Researcher: The target is the condensation domain-containing protein from Granulicella mallensis: MQQSAEKSIWIGMAAVKPRPGSETLSGSVSGAFVNVLTWASDSFEFREKAKELMDYLALDLIGVEDEEPLSERQKTGDMEPDITQIALEMKDNLRSIRYTTFHTWTETNA

The starting nanobody, numbered sequentially like the target, is: DVQLQESGGGLVQAGGSLRLSCAASGSLSRIFLKGWWRQAPGKEREFVARIILSRYKELADSVKGRFTISIDSAENTLALQMNRLKPEDTAVYYCFAMGSKEYWGQGTQVTVSS

The predicted pose of the binder on its target:
């Protein structure tokens, strides 16, 4: 049997920092966490697509953690409604790369 | 909920070293950032060092090259090694953790005499 790359929706936590001129995060923000969702066949492809998204948003990707197929995340039961809605919207576009709400931190106060 | 307890503060002469530890208890899942802040008398609390996603370390410019942040795997505790201490490092040092909520320790006093 020939092994082929099968894609599914993946989710993972990205940590990012704003670049100069980013409109996605304000200048007072030092960094943020955000869930990324994208079609991928493995964690390498997921990380590549997360980087592509962050480049588009003028954000520096610090790293990704807990990336896995969304179907595996759903087995643990802690799915927020916006993630479910985003996944439904993604079914029509295998090239889409989506993200949730940013949770931010600063340099002077936590 | 997470509870944080600092230890290791004290009085040291300039040029000396101290090691701070932060023990965590309670529900520890989904903590993505751990760090140290400090507050000197009459000043706002300021960032010192943090670990992001359990591996990416950042230090404030004022402590780079002198302070090191780490996780002690044997105790699963956050540590701050402070070398070449200066009087300007005198402050209460707070352990901090961030996930869906922010958690702060009660602080430990570090005093550096000239």
């Amino acid at each position: 049997m020939q092994q082929s790359a099968e894609k599914s929706i993946w989710i993972g936590m990205a940590a990012v920092k704003p670049r100069p001129g980013s409109e996605t995060l304000s200048g007072s923000v030092s960094g943020a966490f955000v869930n990324v969702l994208t079609w991928a066949s493995d964690s390498f492809e997921f990380r590549e697509k997360a980087k592509e998204l962050m480049d588009y948003l003028a954000l520096d990707l610090i790293g990704v953690e807990d990336e896995e197929p969304l179907s595996e995340r759903q087995k643990t039961g802690d799915m927020e409604p916006d993630i479910t809605q985003i996944a439904l919207e993604m079914k029509d576009n295998l090239r889409s790369i989506r993200y949730t709400t940013f949770h931010t931190w600063t340099e002077t106060n936590a | 909920d997470v509870q944080l307890q600092e230890s290791g503060g004290g009085l040291v002469q300039a040029g000396g070293s101290l090691r701070l530890s932060c023990a965590a208890s309670g529900s520890l899942s989904r903590i993505f950032l751990k760090g140290w802040w400090r507050q000197a008398p009459g000043k706002e609390r300021e960032f010192v060092a943090r670990i992001i996603l359990s591996r990416y370390k950042e230090l404030a410019d004022s402590v780079k090259g002198r302070f090191t942040i780490s996780i002690d795997s044997a105790e699963n505790t956050l540590a701050l090694q402070m070398n070449r201490l200066k009087p300007e490092d005198t402050a209460v040092y707070y352990c901090f953790a961030m996930g869906s909520k922010e958690y702060w320790g009660q602080g430990t006093q570090v005093t550096v005499s000239s």

Modeller: Every structure and binding effect here is a computational prediction, not a measurement.

Researcher: Is the binder mutation L33->R good or bad for binding?

Modeller: Very bad, by prediction. L33, in CDR1, lies against the target's F33 and W105, and the variant has no reliable pose. A charge probably suits that aromatic surface poorly.

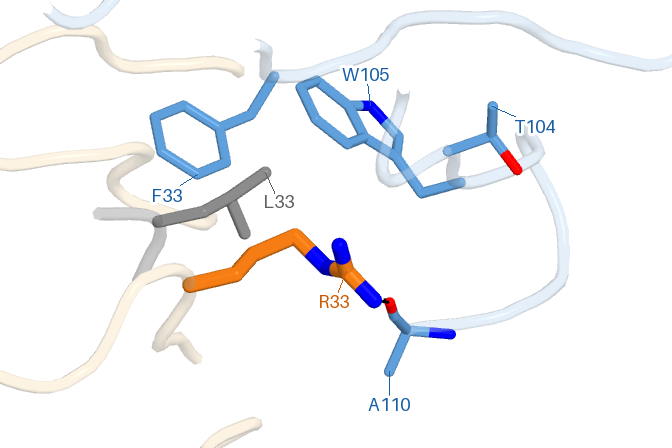
L33->R near target F33 and W105, with the old side chain gray, the new one orange and target residues blue. In every panel, a dashed line is a polar contact in that particular model; a bond that most other predictions lack is treated as absent in the text.

Researcher: How does F32->L with R50->I compare with the reference, still our starting design?

Modeller: It is predicted to bind far more weakly. F32 in CDR1 rests on target M13 and F33, while R50 in CDR2 forms a salt bridge with target E107. No convincing complex emerges, and either mutation could be responsible.

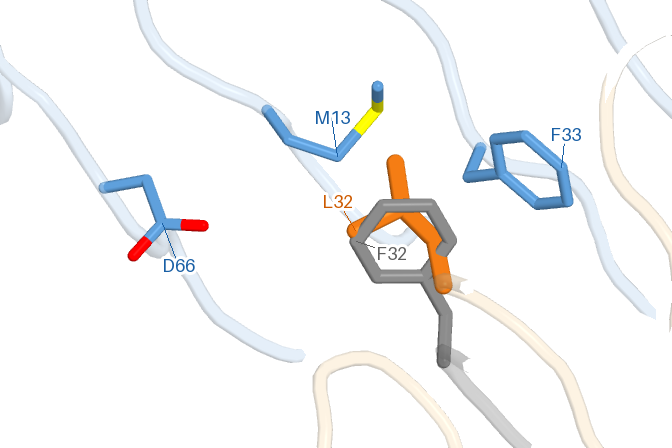
F32->L beside target M13 and F33.

Researcher: Does F32->D with F96->Y retain, exceed or fall short of the reference's binding?

Modeller: It falls short in the prediction, with no dependable pose. Aspartate brings charge to the target's greasy M13 and F33, a plausible cost, but the CDR3 ring that touched target A110 also gains a hydroxyl.

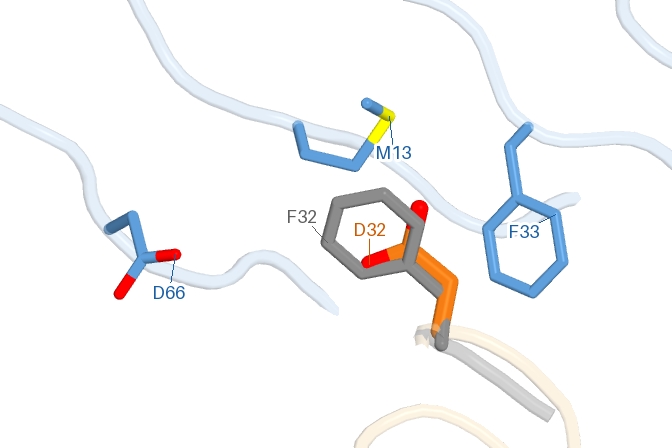
F32->D beside target M13 and F33.

Researcher: Is R50->M alone good or bad?

Modeller: Very bad for predicted binding, and the model cannot place it confidently. Methionine removes both the salt bridge to target E107 and a like-charge approach to target K17. That trade seems unfavorable here, though it doesn't prove the position needs a charge.

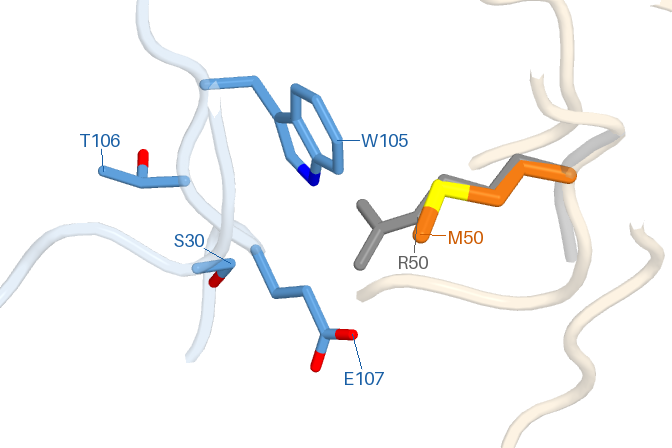
R50->M near target W105 and E107.

Researcher: How does L53->E with F96->L compare?

Modeller: Expected binding is much weaker, with no settled pose. L53 in CDR2 covers target A15, F33, G63 and E65, so glutamate would face nonpolar groups and another acid. Losing the ring against target A110 may also contribute.

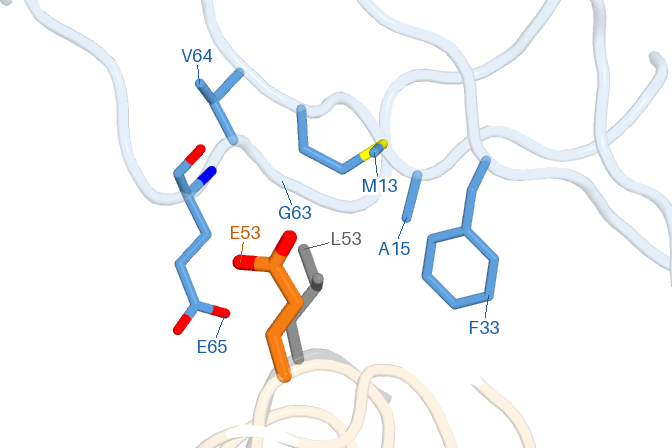
L53->E laid onto the earlier pose, near target A15, F33 and E65.

Researcher: Does R30->P retain the reference's binding?

Modeller: It is predicted to fall short, and its placement is uncertain. R30 only grazes target D78, so contacts explain little. Proline might restrict the shape of CDR1.

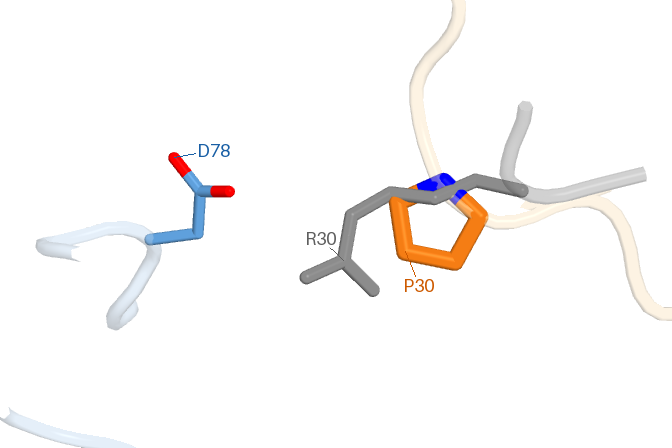
R30->P near target D78.

Researcher: Good or bad: R30->Q with E58->R?

Modeller: Very bad, as modelled, with no trustworthy pose. E58 in CDR2 pairs with target K17, and arginine would turn attraction into repulsion. That is a likely cause, though R30's light touch on target D78 is altered too.

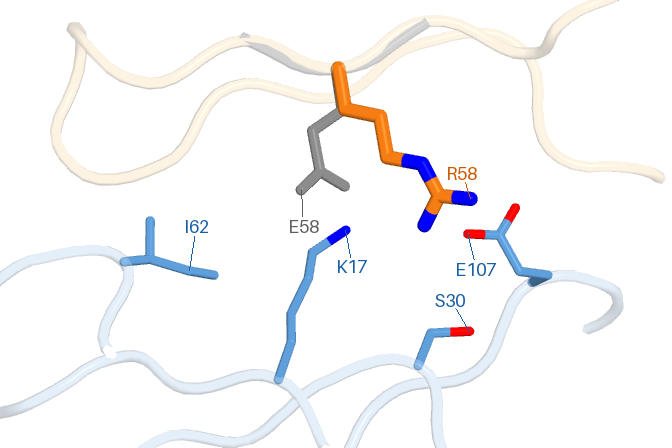
E58->R laid onto the earlier pose, near target K17.

Researcher: How does F32->W with S100->Y compare?

Modeller: It is predicted to bind more tightly and becomes the reference. W32 keeps target M13 and F33 and also reaches H103. In CDR3, S100 had no lasting contact, whereas Y100 hydrogen-bonds to target N35 and leans on E80 and H103. Binder M98 adds target H103 and T104. Larger rings seem to cover more surface, though their shares can't be separated.

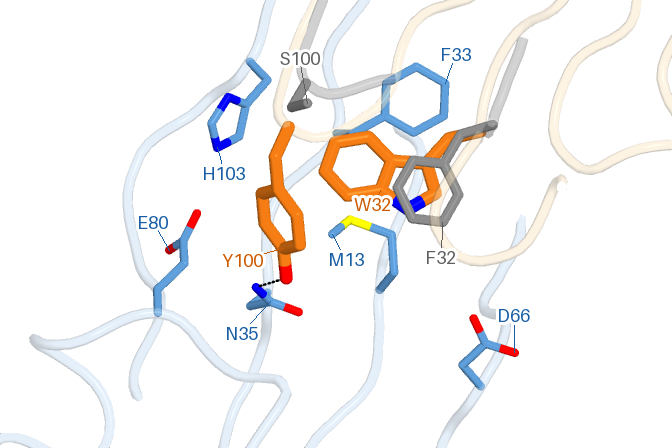
F32->W and S100->Y among target M13, F33, N35, E80 and H103.

Researcher: Does L33->K with Y56->R retain, exceed or fall short of that?

Modeller: It falls far short by prediction, with no credible pose. Lysine puts charge by target F33 and W105. Arginine replaces a CDR2 tyrosine that lay on target I62 and hydrogen-bonded to its backbone. Either could disrupt packing.

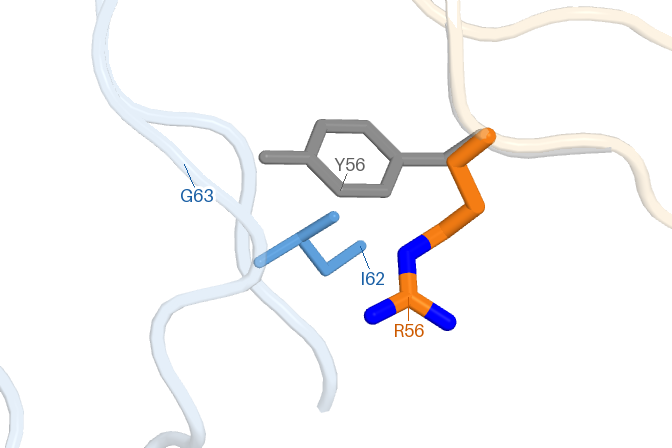
Y56->R laid onto the earlier pose, near target I62 and G63.

Researcher: Is I52->L good or bad?

Modeller: Good, the model says, and it is carried forward. Both CDR2 side chains contact target F33 and W105, but binder S54 now hydrogen-bonds to target E65 through backbone and side chain. Binder R30 leaves both target D66, a salt-bridge partner, and like-charged R73, while binder L53 loses G63. Leucine's different branching may let the loop settle better.

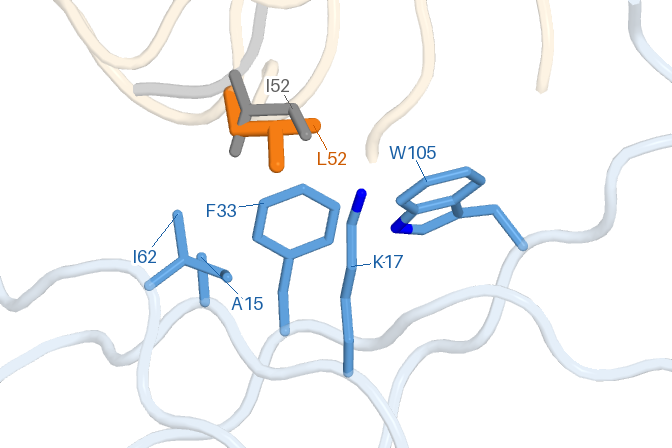
I52->L near target A15, F33 and W105.

Researcher: How does L33->F with L52->I compare?

Modeller: Predicted binding is much weaker. Both positions still touch target F33 and W105, but binder W32 loses target H103, and binder S54 loses its backbone bond to E65. Undoing the previous gain probably explains part, and the rigid new ring may fit poorly too.

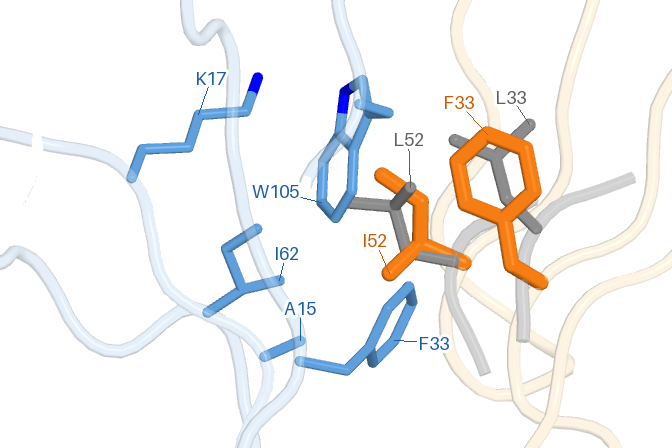
L33->F and L52->I near target F33 and W105.

Researcher: Does L52->R with Y56->K retain the reference's binding?

Modeller: It is expected to fall far short, and no firm pose appears. L52 sat on target F33 and W105, and Y56 on I62, G63 and E65. Flexible, charged side chains probably replace that packing badly.

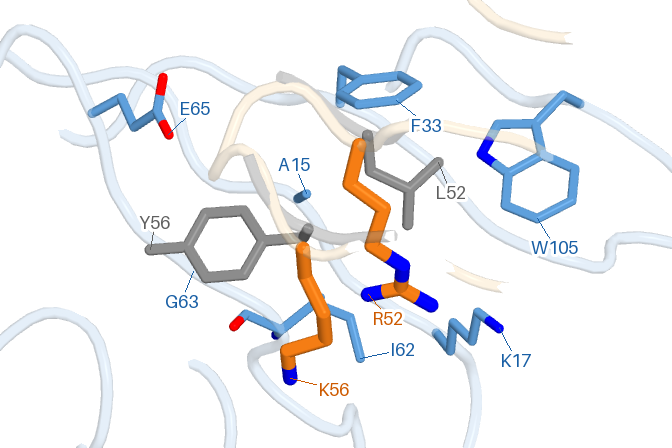
L52->R and Y56->K laid onto the earlier pose, near target F33, I62 and W105.

Researcher: Good or bad: I31->M with E102->S?

Modeller: Good in the prediction, so both join the reference. Position 31 in CDR1 has no persistent target contact either way, and serine in CDR3 gives up E102's hydrogen bond to target N109. The contacts don't explain this gain.

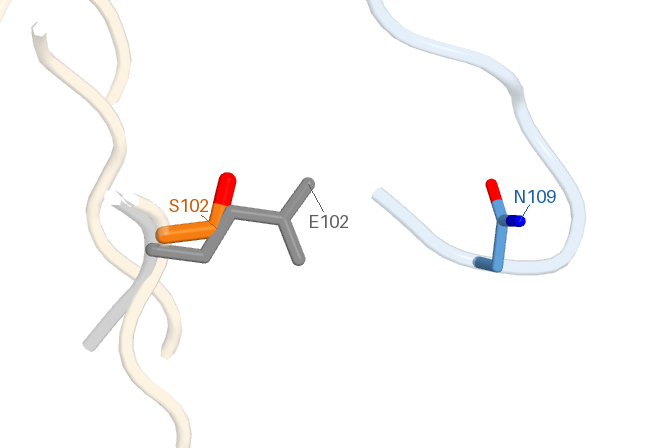
E102->S near target N109.

Researcher: How does L33->M with R50->G compare?

Modeller: It is modelled as binding more tightly, and both are kept. M33 still lies on target F33 and W105. G50 gives up arginine's contact with target W105, its E107 salt bridge and its unfavorable approach to K17. Framework W37 moves from target A110 to W105 and N109, framework R45 hydrogen-bonds to the target's T108 backbone, and binder M98 leaves W105.

So that salt bridge is dispensable here. Glycine may open room for the target's tail that methionine at 50 did not, but M33 and the intervening mutations could also matter.

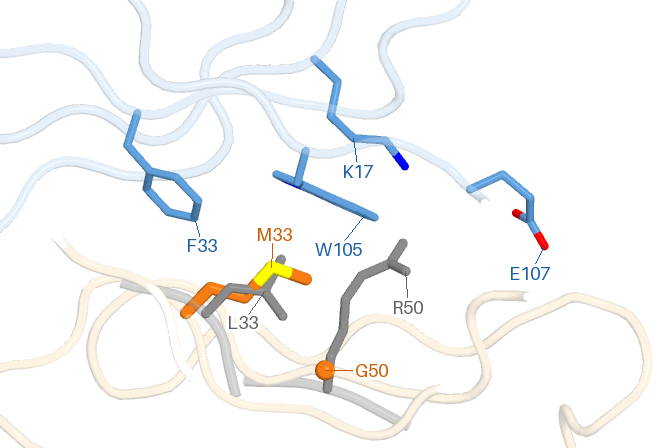
L33->M and R50->G near target K17, F33, W105 and E107.

Researcher: Does L53->Q with Y56->F retain, exceed or fall short?

Modeller: It falls far short, as computed. Q53 gains a hydrogen bond to the target's M13 backbone but loses F33. F56 keeps target I62 and G63 but loses E65. Binder R45's bonds to the target's T108 and N109 backbone also go. The new bond apparently cannot offset these losses.

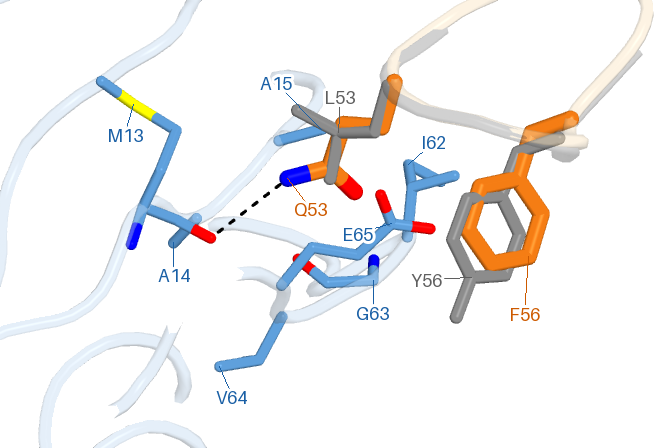
L53->Q and Y56->F near target M13, A15, I62 and E65.

Researcher: Is L53->K alone good or bad?

Modeller: Very bad for expected binding, with no reliable pose. Leucine touched target A15, F33 and E65. Lysine might have paired with that acid, but as with glutamate and glutamine, the result suggests nonpolar packing matters more here.

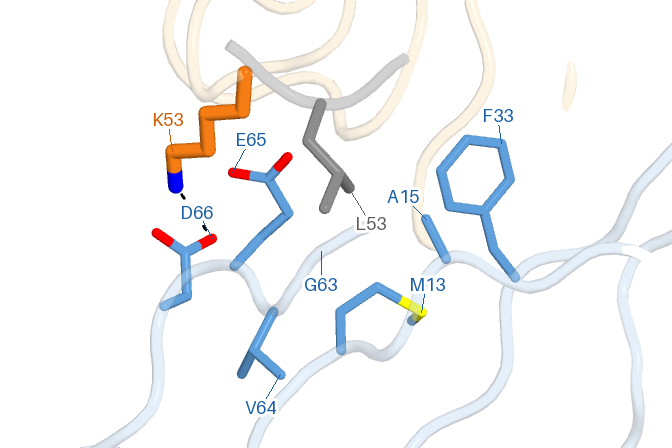
L53->K near target A15, F33 and E65.

Researcher: How does L52->D with Y56->K compare?

Modeller: Much weaker binding is predicted, with no clear placement. Aspartate would face target A15, F33 and W105, where burying charge is probably costly. Lysine also removes the ring lying over target I62, G63 and E65, so the blame can't be divided.

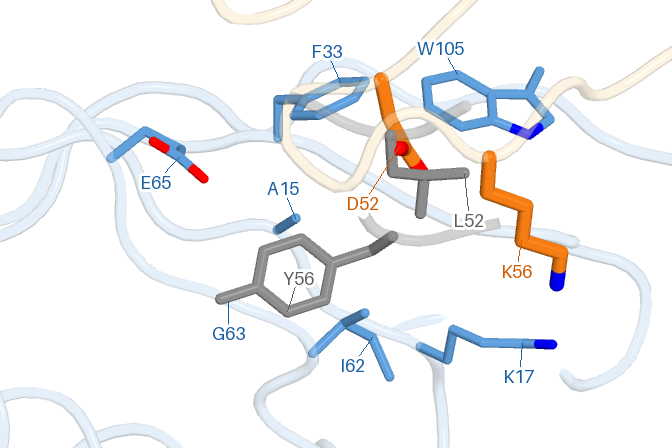
L52->D and Y56->K near target A15, F33, I62 and W105.

Researcher: Does L52->Y with E58->S retain the reference's binding?

Modeller: It falls far short by prediction, and the pose changes. Y52 keeps target F33 and W105, loses A15, and contacts T104, hydrogen-bonding to its backbone. S58 trades the salt bridge with target K17 for contact with W105 and a hydrogen bond to T106. Extra bulk or the lost charge pair may displace the binder.

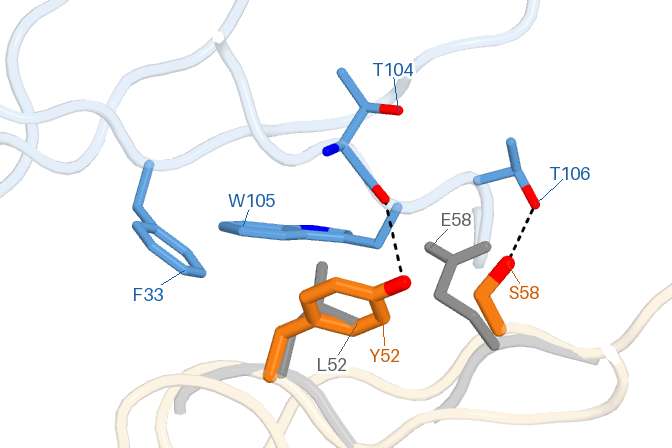
L52->Y and E58->S near target F33, T104, W105 and T106, with the old binder laid onto the new pose.

Researcher: Good or bad: R30->K with S54->N?

Modeller: Very bad, the prediction says. R30 has a salt bridge with target D78 in the reference, which K30 doesn't keep. N54 hydrogen-bonds to target E65 but lacks the backbone bond S54 made. Binder R45 again loses the target's tail, although binder Y100 gains a bond to E80. These conservative swaps seem to upset a precise geometry.

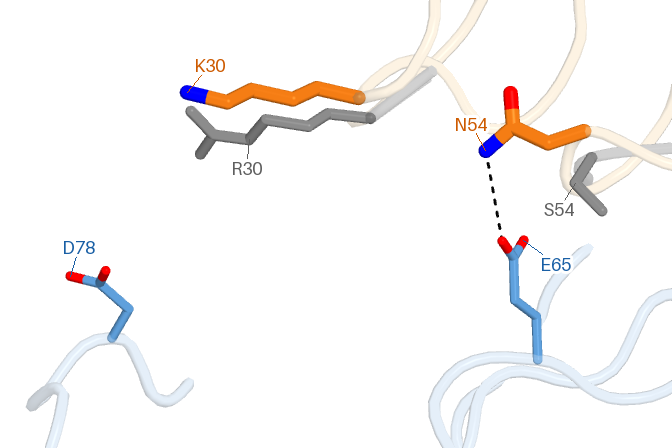
R30->K and S54->N near target D78 and E65.

Researcher: Which design is best overall?

Modeller: The one from the L33->M and R50->G round, which also carries I31->M, F32->W, I52->L, S100->Y and E102->S. It has a confidently modelled interface and is predicted to bind far better than the start.

Its sequence is: DVQLQESGGGLVQAGGSLRLSCAASGSLSRMWMKGWWRQAPGKEREFVAGILLSRYKELADSVKGRFTISIDSAENTLALQMNRLKPEDTAVYYCFAMGYKSYWGQGTQVTVSS

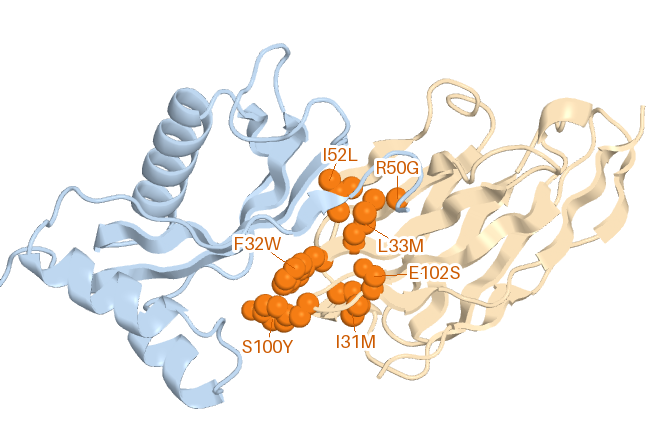
The final complex, with the target pale blue, the binder pale orange and side chains that differ from the start as orange spheres.

Researcher: What does this target want from a binder?

Modeller: The predictions favor nonpolar cover for the target's strand surface at M13, A15, F33, H103 and W105. The binder supplies tryptophan at 32, methionine at 33 and 98, and leucine at 52 and 53. Tyrosines extend the cover, at 56 over target I62 and G63 and at 100 over E80 and H103.

Around that core they favor polar pairs: binder R30 with target D78, S54 and R55 with target E65, and E58 with target K17. Framework W37, R45 and F47 hold the target's tail from E107 to N109, perhaps helped by glycine at 50.

They argue against charge at binder positions 32, 33, 52, 53 and 56, against proline at 30, and against trading nonpolar packing for an extra hydrogen bond. Many of those mutations came in pairs, so the firmest single-position lessons are to keep charge out of 33 and 53 and to prefer leucine over isoleucine at 52.